Client: What sequences are we starting with?

Consultant: The target is the Death-on-curing protein from Ancylobacter, or possibly one domain of it: MSEPRWISADFVIELNRRLVEISGEPFLLRDEGLLESALAVPQNRWHYDQVQDLPLLGLGLAIAIGKNHPFGQGNKRTAWAAMLAFFAVNRLALLDEDAVAHADMFIAVVTGELPAENLLAAMTIREE

The starting binder is a nanobody: EVQLVESGGGLVQAGGSLRLSCVASGIGDDMDFMAWYRQPPGNERDWVATILSSITQYADSVKGRFTVSRDNAKNTLYLQMNSLEPEDTATYYCWDYLRGIWGQGTLVTVSS

A model of the two together, with the target as the first chain:
């Protein structure tokens, strides 16, 4: 399997900036290092842990951004959008996106109340 | 509130072309992070094409035949569909990555 295309920090920053603009919240990148660290998580799993399951890598990206909290506002929304973008650039699609249900489950995963595998099982992801 | 409204669907013969539009209602909208999906009759929704800022991606089944584009001055996303085949028959939906919303859909029927 070839190496996945990775989402850049600049791209995630643009996602957050647009997301908070939509909601009328101020844009703030609190710590670029926390963002860079989150982006490295799926890359390190691919390179060093031999994890090649793209849905798992994408969810791992979302969890890392959500937990690291690199932005002032919109961290979880940005995390989810970044995961969906990671899927799209790697020719995967989430076919059953229910924004409310997935948002609730994702919050529970970030807080440790729901195992990540339960959310992964609830997503219908198709490769092209 | 913001809504996405698709249009441009209809009946077309195989080999024909259609251009679909998806208009965002709302002030200050842009179409930089959008996708097209389709749902064939009796089937699951399928991904068709995605715009993410400067990046575009297409499903293999439509690559070379379909082109996604946008006009942010009009808050409109387009899907140009050429060389249509009966297998392209579906309700086509636009999706907004930032707002997490779907449009209502527009039906495309391709007859043989």
């Amino acid at each position: 399997m070839s190496e996945p295309r990775w989402i850049s920090a600049d791209f995630v920053i643009e996602l957050n900036r647009r997301l908070v603009e939509i909601s009328g919240e101020p844009f703030l990148l609190r710590d670029e290092g926390l963002l860079e660290s989150a982006l490295a998580v799926p890359q390190n799993r691919w390179h060093y842990d031999q994890v090649q399951d793209l849905p798992l890598l994408g969810l791992g990206l979302a969890i890392a951004i959500g937990k690291n909290h690199p932005f002032g506002q919109g961290n979880k929304r940005t995390a989810w959008a970044a995961m969906l973008a990671f899927f799209a650039v790697n020719r995967l699609a989430l076919l059953d996106e229910d924004a409310v249900a997935h948002a609730d489950m994702f919050i529970a995963v970030v807080t440790g109340e729901l195992p990540a595998e339960n959310l992964l099982a609830a997503m219908t992801i198709r490769e092209e | 509130e913001v809504q996405l409204v698709e249009s441009g669907g209809g009946l077309v013969q195989a080999g024909g072309s259609l251009r679909l539009s998806c208009v965002a209602s709302g002030i200050g909208d842009d179409m930089d992070f959008m996708a097209w999906y389709r749902q064939p009759p009796g089937n699951e929704r399928d991904w068709v094409a995605t715009i993410l800022s400067s990046i575009t991606q297409y499903a293999d089944s439509v690559k070379g035949r379909f082109t996604v584009s946008r006009d942010n001055a009009k808050n409109t996303l387009y899907l140009q569909m050429n060389s249509l085949e009966p297998e392209d028959t579906a309700t086509y939906y636009c999706w907004d990555y930032l707002r997490g919303i779907w449009g209502q859909g527009t039906l495309v029927t391709v007859s043989s």

Residues are numbered sequentially along each chain, without an antibody numbering scheme. All structures and binding outcomes here are computed predictions, and none is an experimental measurement.

Client: What does the site look like?

Consultant: It is largely helical. Target F11, L15, L19, I22, L84, A85, A88 and V89 offer a hydrophobic surface, which the nanobody's CDR loops cover. Target R18 forms salt bridges with CDR1, while the binder's framework meets target R91, A93, L94, R126 and E128. Each mutant is compared with the parent sequence, meaning the best design up to that point.

Client: Binder D32 in CDR1 forms a salt bridge with target R18. In CDR2, L52 rests on target F11 and A85, and I55 on V89. Which way, if any, would D32G/L52K/I55V move binding?

Consultant: Sharply downward, by prediction, with no reliable placement on the target. Removing a salt bridge, putting a charge against hydrophobic residues and shortening a nonpolar side chain could each contribute.

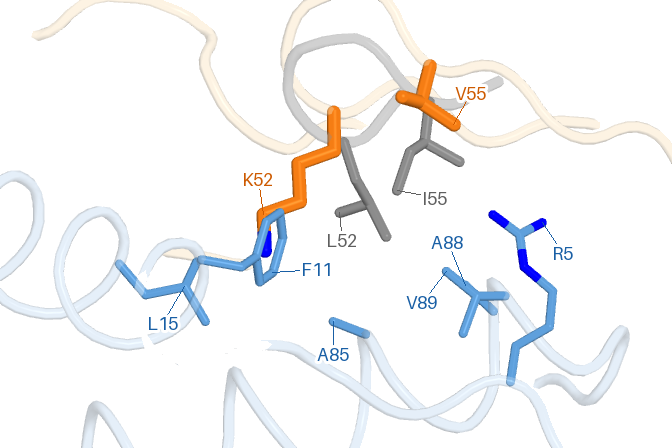
L52K and I55V, laid onto the parent's pose near target F11, A85 and V89, with old side chains gray, new ones orange and target residues blue. In every panel, a dashed line is a polar contact in that particular model; only those that persist from model to model count as bonds in the text.

Client: In CDR3, binder Y97 lies against target L84, and G100 has no steady partner. What's the likely effect of Y97I/G100R?

Consultant: Likely a large loss in predicted binding. The binder's position becomes uncertain, so there are no trustworthy contacts to show which mutation matters.

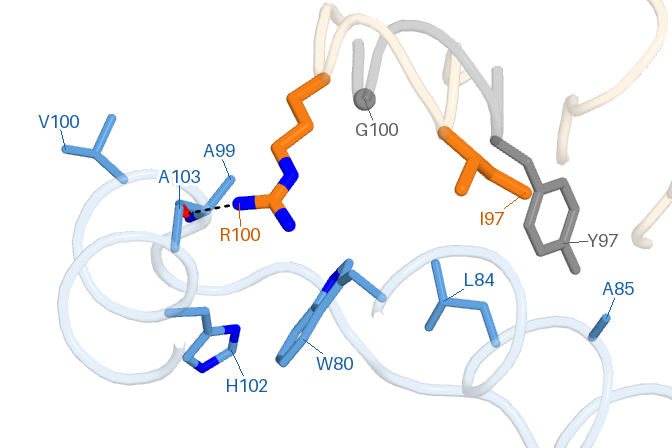
Y97I and G100R near target W80, L84 and A99.

Client: Binder D30 in CDR1 also pairs with target R18. Is D30E likely to gain or lose affinity?

Consultant: The model expects it to lose affinity, and no dependable pose emerges. Glutamate keeps the charge but adds a methylene, so the difference may lie in reach or loop shape.

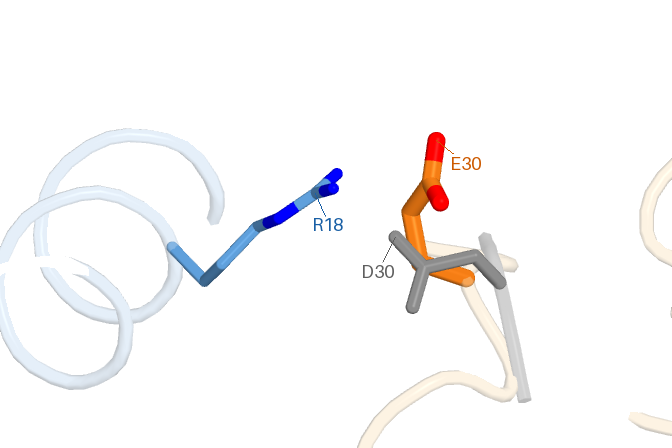
D30E beside target R18.

Client: Binder Q57 in CDR2 hydrogen-bonds to the backbone of target V89, while G100 lacks a regular contact. Where would Q57Y/G100R move binding?

Consultant: Far downward in the prediction. Tyrosine removes the amide that makes that bond, but without a settled pose I can't assign the cause.

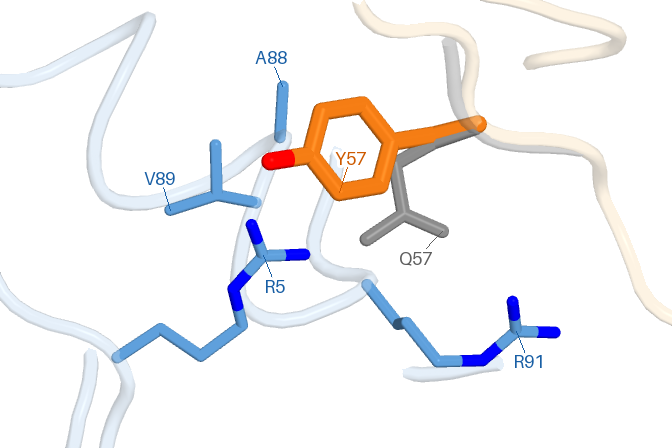
Q57Y, laid onto the parent's pose near target A88, V89 and R91.

Client: What's the likely effect of Q57Y/Y58W/Y97I? Besides Q57's bond to target V89 and Y97's contact with L84, this involves CDR2's Y58, whose backbone hydrogen-bonds to target R91.

Consultant: Likely a loss in binding, as computed. The modelled complex is too uncertain to separate the three mutations.

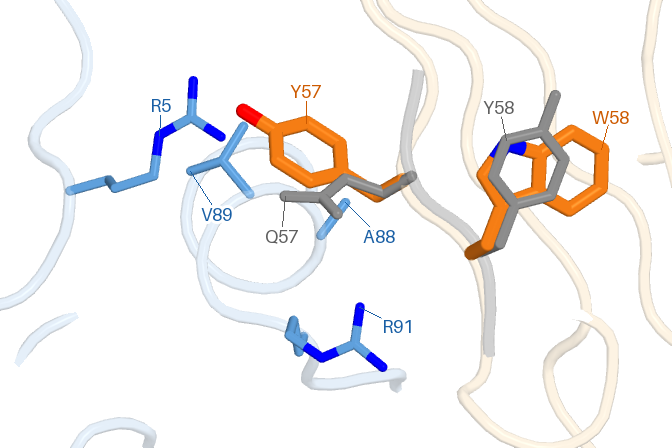
Q57Y and Y58W, laid onto the parent's pose near target V89 and R91.

Client: Assess L52Y/I55V/Q57W, all in CDR2. The original leucine touches target F11 and A85, and the other two meet V89.

Consultant: It is predicted to lose a lot of affinity, with no clear docking position. Two larger aromatics may crowd this surface, though that is only an inference.

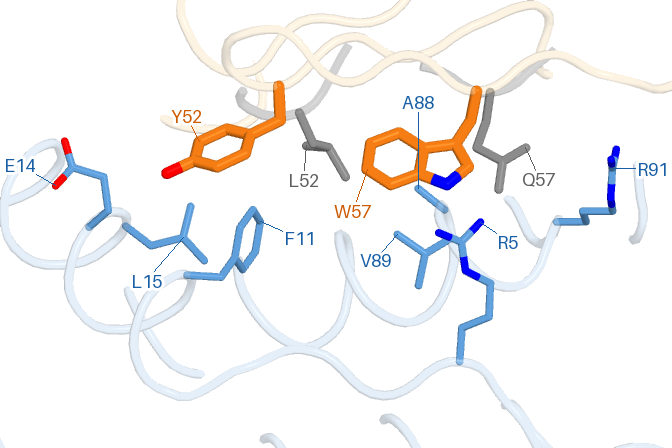
L52Y and Q57W near target F11, A88 and V89.

Client: Binder Y97 sits against target L84. In what direction would Y97F alone move binding?

Consultant: Steeply downward, as modelled, and the pose becomes unreliable. Only a hydroxyl is removed, and the contact with L84 doesn't explain why that should matter so much.

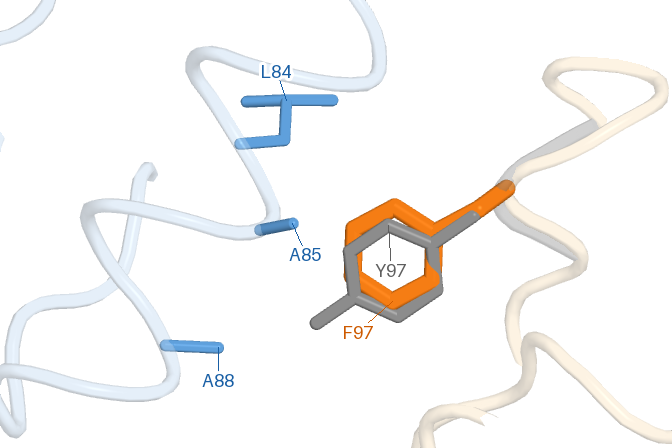
Y97F, laid onto the parent's pose near target L84, A85 and A88.

Client: What's the likely effect of D30R/Q57Y, replacing the binder's salt bridge partner for target R18 and its hydrogen bond partner for V89?

Consultant: Likely a loss in predicted binding, again without a credible pose. Two polar links are disturbed together, and I can't blame either one individually.

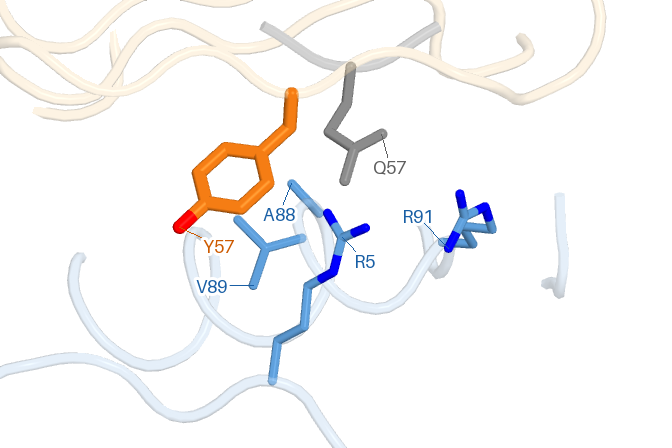
Q57Y near target A88, V89 and R91.

Client: Assess G28N/D30R/G100R. Binder G28 in CDR1 and G100 have no steady contacts, and D30 pairs with target R18.

Consultant: It is expected to gain affinity, so this becomes the parent sequence. Binder R100 lies against target W80 and hydrogen-bonds to the backbone of E97. R30 rests against target R18 and makes a backbone hydrogen bond with it, despite their like charges. N28 finds no steady partner. Elsewhere, binder Q57 loses its hydrogen bond, A59 leaves target E128, and D46 comes near that same acid.

R100's new contacts may help, but both D30R and G100R also appear in losing mutants, so the credit belongs to the combination.

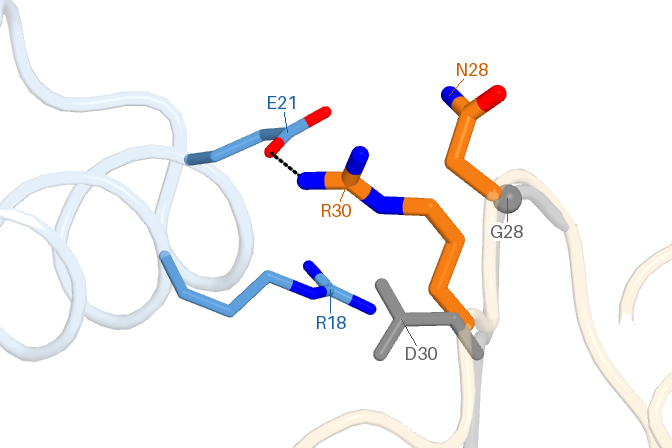
D30R and G28N near target R18 and E21.

Client: In this parent, binder Q57 simply rests against target V89. Which way would Q57Y move binding?

Consultant: Strongly upward, by prediction, and it is carried forward. Y57 keeps the V89 contact. Binder D32 gains packing against target R18, Y37 a hydrogen bond to the L94 backbone, and Y58 a backbone hydrogen bond to R91, while R30 loses its hydrogen bond to R18.

With glutamine's hydrogen bond already gone, a ring probably suits this nonpolar spot better. The earlier mutants containing Q57Y lose, so its benefit seems to depend on the surrounding sequence.

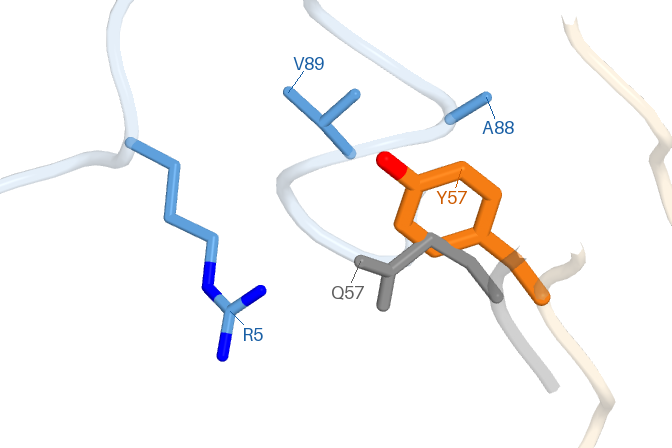
Q57Y near target R5, A88 and V89.

Client: Binder F33 in CDR1 covers target F11, E14 and L15, Y57 touches V89, and Y58's backbone bonds to R91. What's the likely effect of F33I/Y57L/Y58R?

Consultant: Likely a large loss in modelled binding, with the binder docked differently. I33 now meets target F11, A85 and V89, L57 moves to L19 and I22, and R58 only grazes I22. Losing three aromatics may remove the shape that sets the original orientation.

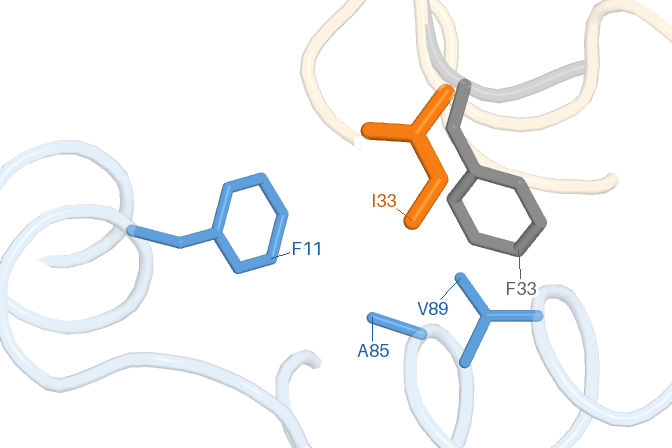
F33I near target F11, A85 and V89, with the old binder laid onto the new pose.

Client: Assess Y58W/Y97I. Binder Y58 has that backbone bond to target R91, and Y97 contacts L84.

Consultant: It is predicted to gain affinity, and both mutations join the parent sequence. W58 keeps the bond, which needs no particular side chain. I97 only brushes target A81 and L84. In the framework, binder Y37 shifts its packing from target A93 to L94, and W47 gains contact with R91.

The framework may seat better, though neither mutation is isolated. With Q57Y, this pair loses on the starting sequence, which again points to context.

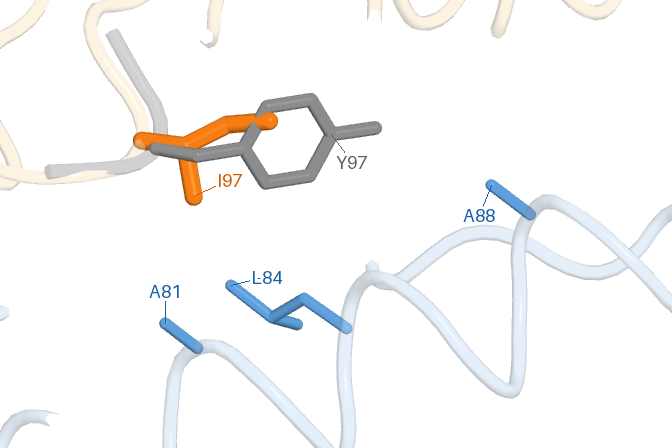
Y97I near target A81, L84 and A88.

Client: Binder R99 in CDR3 leans on target I22, close to the like charge of R18. Where would R99Y move binding?

Consultant: A long way downward in the model. Y99 still touches I22, while binder Y37 loses its packing against target L94. Removing a repulsion might be expected to help, and the contacts don't account for so large a drop.

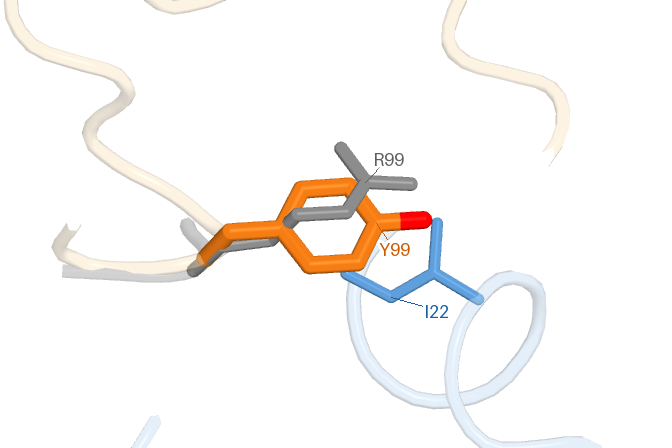
R99Y beside target I22.

Client: What's the likely effect of L52I/S53T/I97R? Binder L52 touches target F11 and A85, its CDR2 neighbor S53 hydrogen-bonds to E14, and I97 is in light contact with A81 and L84.

Consultant: Likely a heavy loss in computed binding, with no convincing pose. Branching next to the backbone could distort CDR2, or arginine could be a poor fit for the nonpolar surface near position 97.

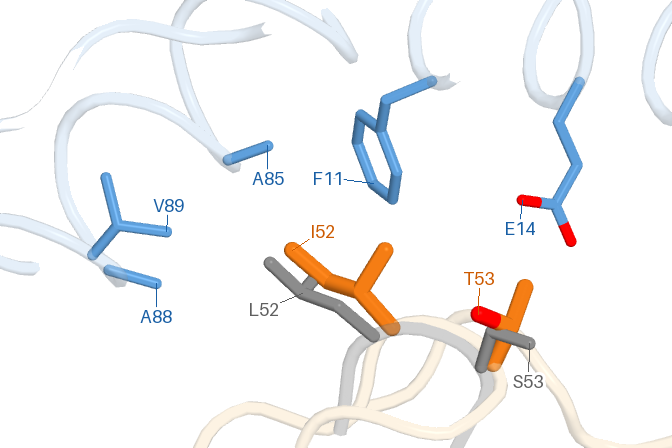
L52I and S53T, laid onto the parent's pose near target F11, E14 and A85.

Client: Assess D32A/L52M. Binder D32 lies against target R18 and forms a salt bridge with it, though close to the acidic E14. L52 sits on F11 and A85.

Consultant: It is expected to lose much of its affinity. The binder adopts another pose, with A32 just reaching target A88 and M52 against L15, R18 and L19. The original residues may help fix the orientation, but their roles can't be separated here.

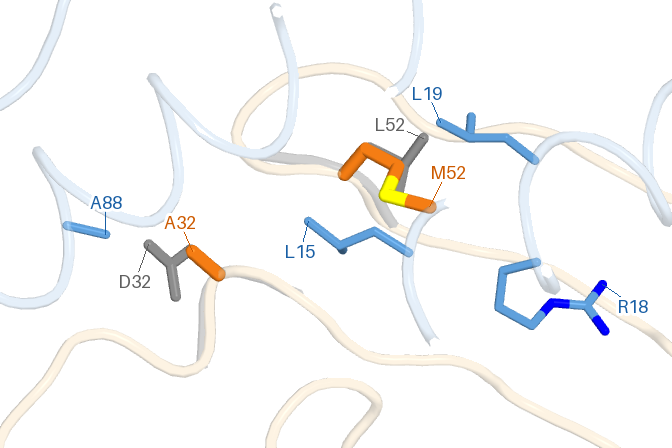
L52M and D32A near target L15, R18, L19 and A88, with the old binder laid onto the new pose.

Client: Binder R100 now contacts target W80 and A99 and forms a salt bridge with E97. In what direction would R100A move binding?

Consultant: Sharply downward, as computed. Alanine keeps only a faint contact with target A99. Binder R45 takes over the salt bridge, but W95 loses contact with target E97, W47 leaves R91, and R99 moves away from R18. Since the substitute bridge doesn't compensate, R100 probably matters for its long packing surface as well as its charge.

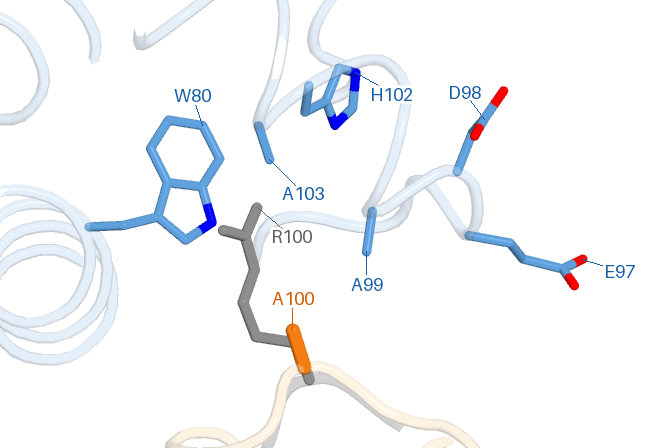
R100A near target W80, E97 and A99.

Client: What's the likely effect of S53I, where the binder's serine hydrogen-bonds to target E14?

Consultant: Likely a large loss in predicted binding, and the placement becomes doubtful. Isoleucine can't make that side-chain bond and puts nonpolar bulk beside a charge. The mutant containing S53T also loses, so small size may matter along with the hydroxyl.

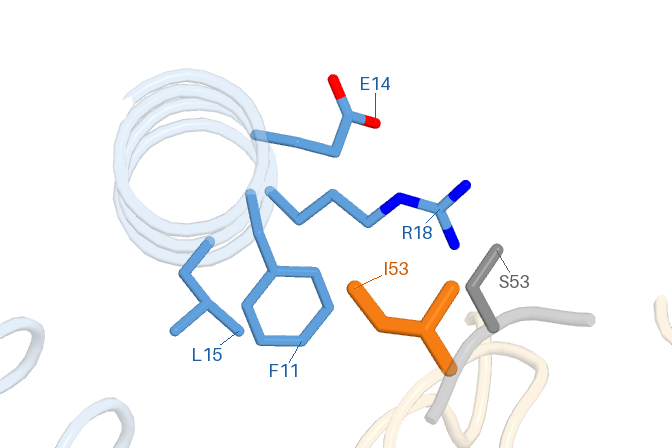
S53I near target F11, E14, L15 and R18.

Client: Which design comes out best overall?

Consultant: The one carrying G28N/D30R/Q57Y/Y58W/Y97I/G100R, which has a confidently modelled interface and is predicted to bind far better than the start: EVQLVESGGGLVQAGGSLRLSCVASGINDRMDFMAWYRQPPGNERDWVATILSSITYWADSVKGRFTVSRDNAKNTLYLQMNSLEPEDTATYYCWDILRRIWGQGTLVTVSS

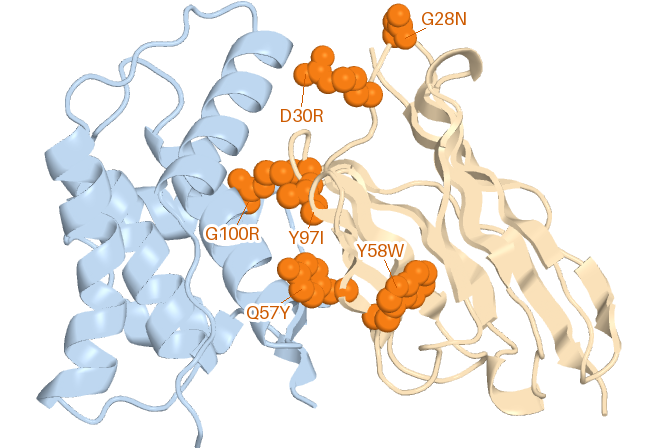
The final complex, with the target pale blue, the binder pale orange and side chains that differ from the start as orange spheres.

Client: So what does this target want from a binder?

Consultant: The predictions favor hydrophobic coverage bordered by specific polar contacts. Binder F33 and L52 cover target F11 and its neighbors, L98 meets L19 and I22, and W95 meets L84. Single mutations give the clearest support for tyrosine at binder position 57, against target A88 and V89, for small, polar S53 facing E14, and for arginine at 100, reaching W80 and E97.

Binder D29 and D32 supply acids for target R18, while R30 pairs with E21. The framework contributes too, with Y37 at target L94, W47 at A93, and D46 and D60 pairing with R126 and R91.

The predictions argue against nonpolar bulk at binder position 53, alanine at 100 and tyrosine at 99. Every mutant altering D32, F33 or L52 also loses, though always with other mutations present. Even conservative substitutions can be costly, and a mutation that loses in one combination can be favored in another.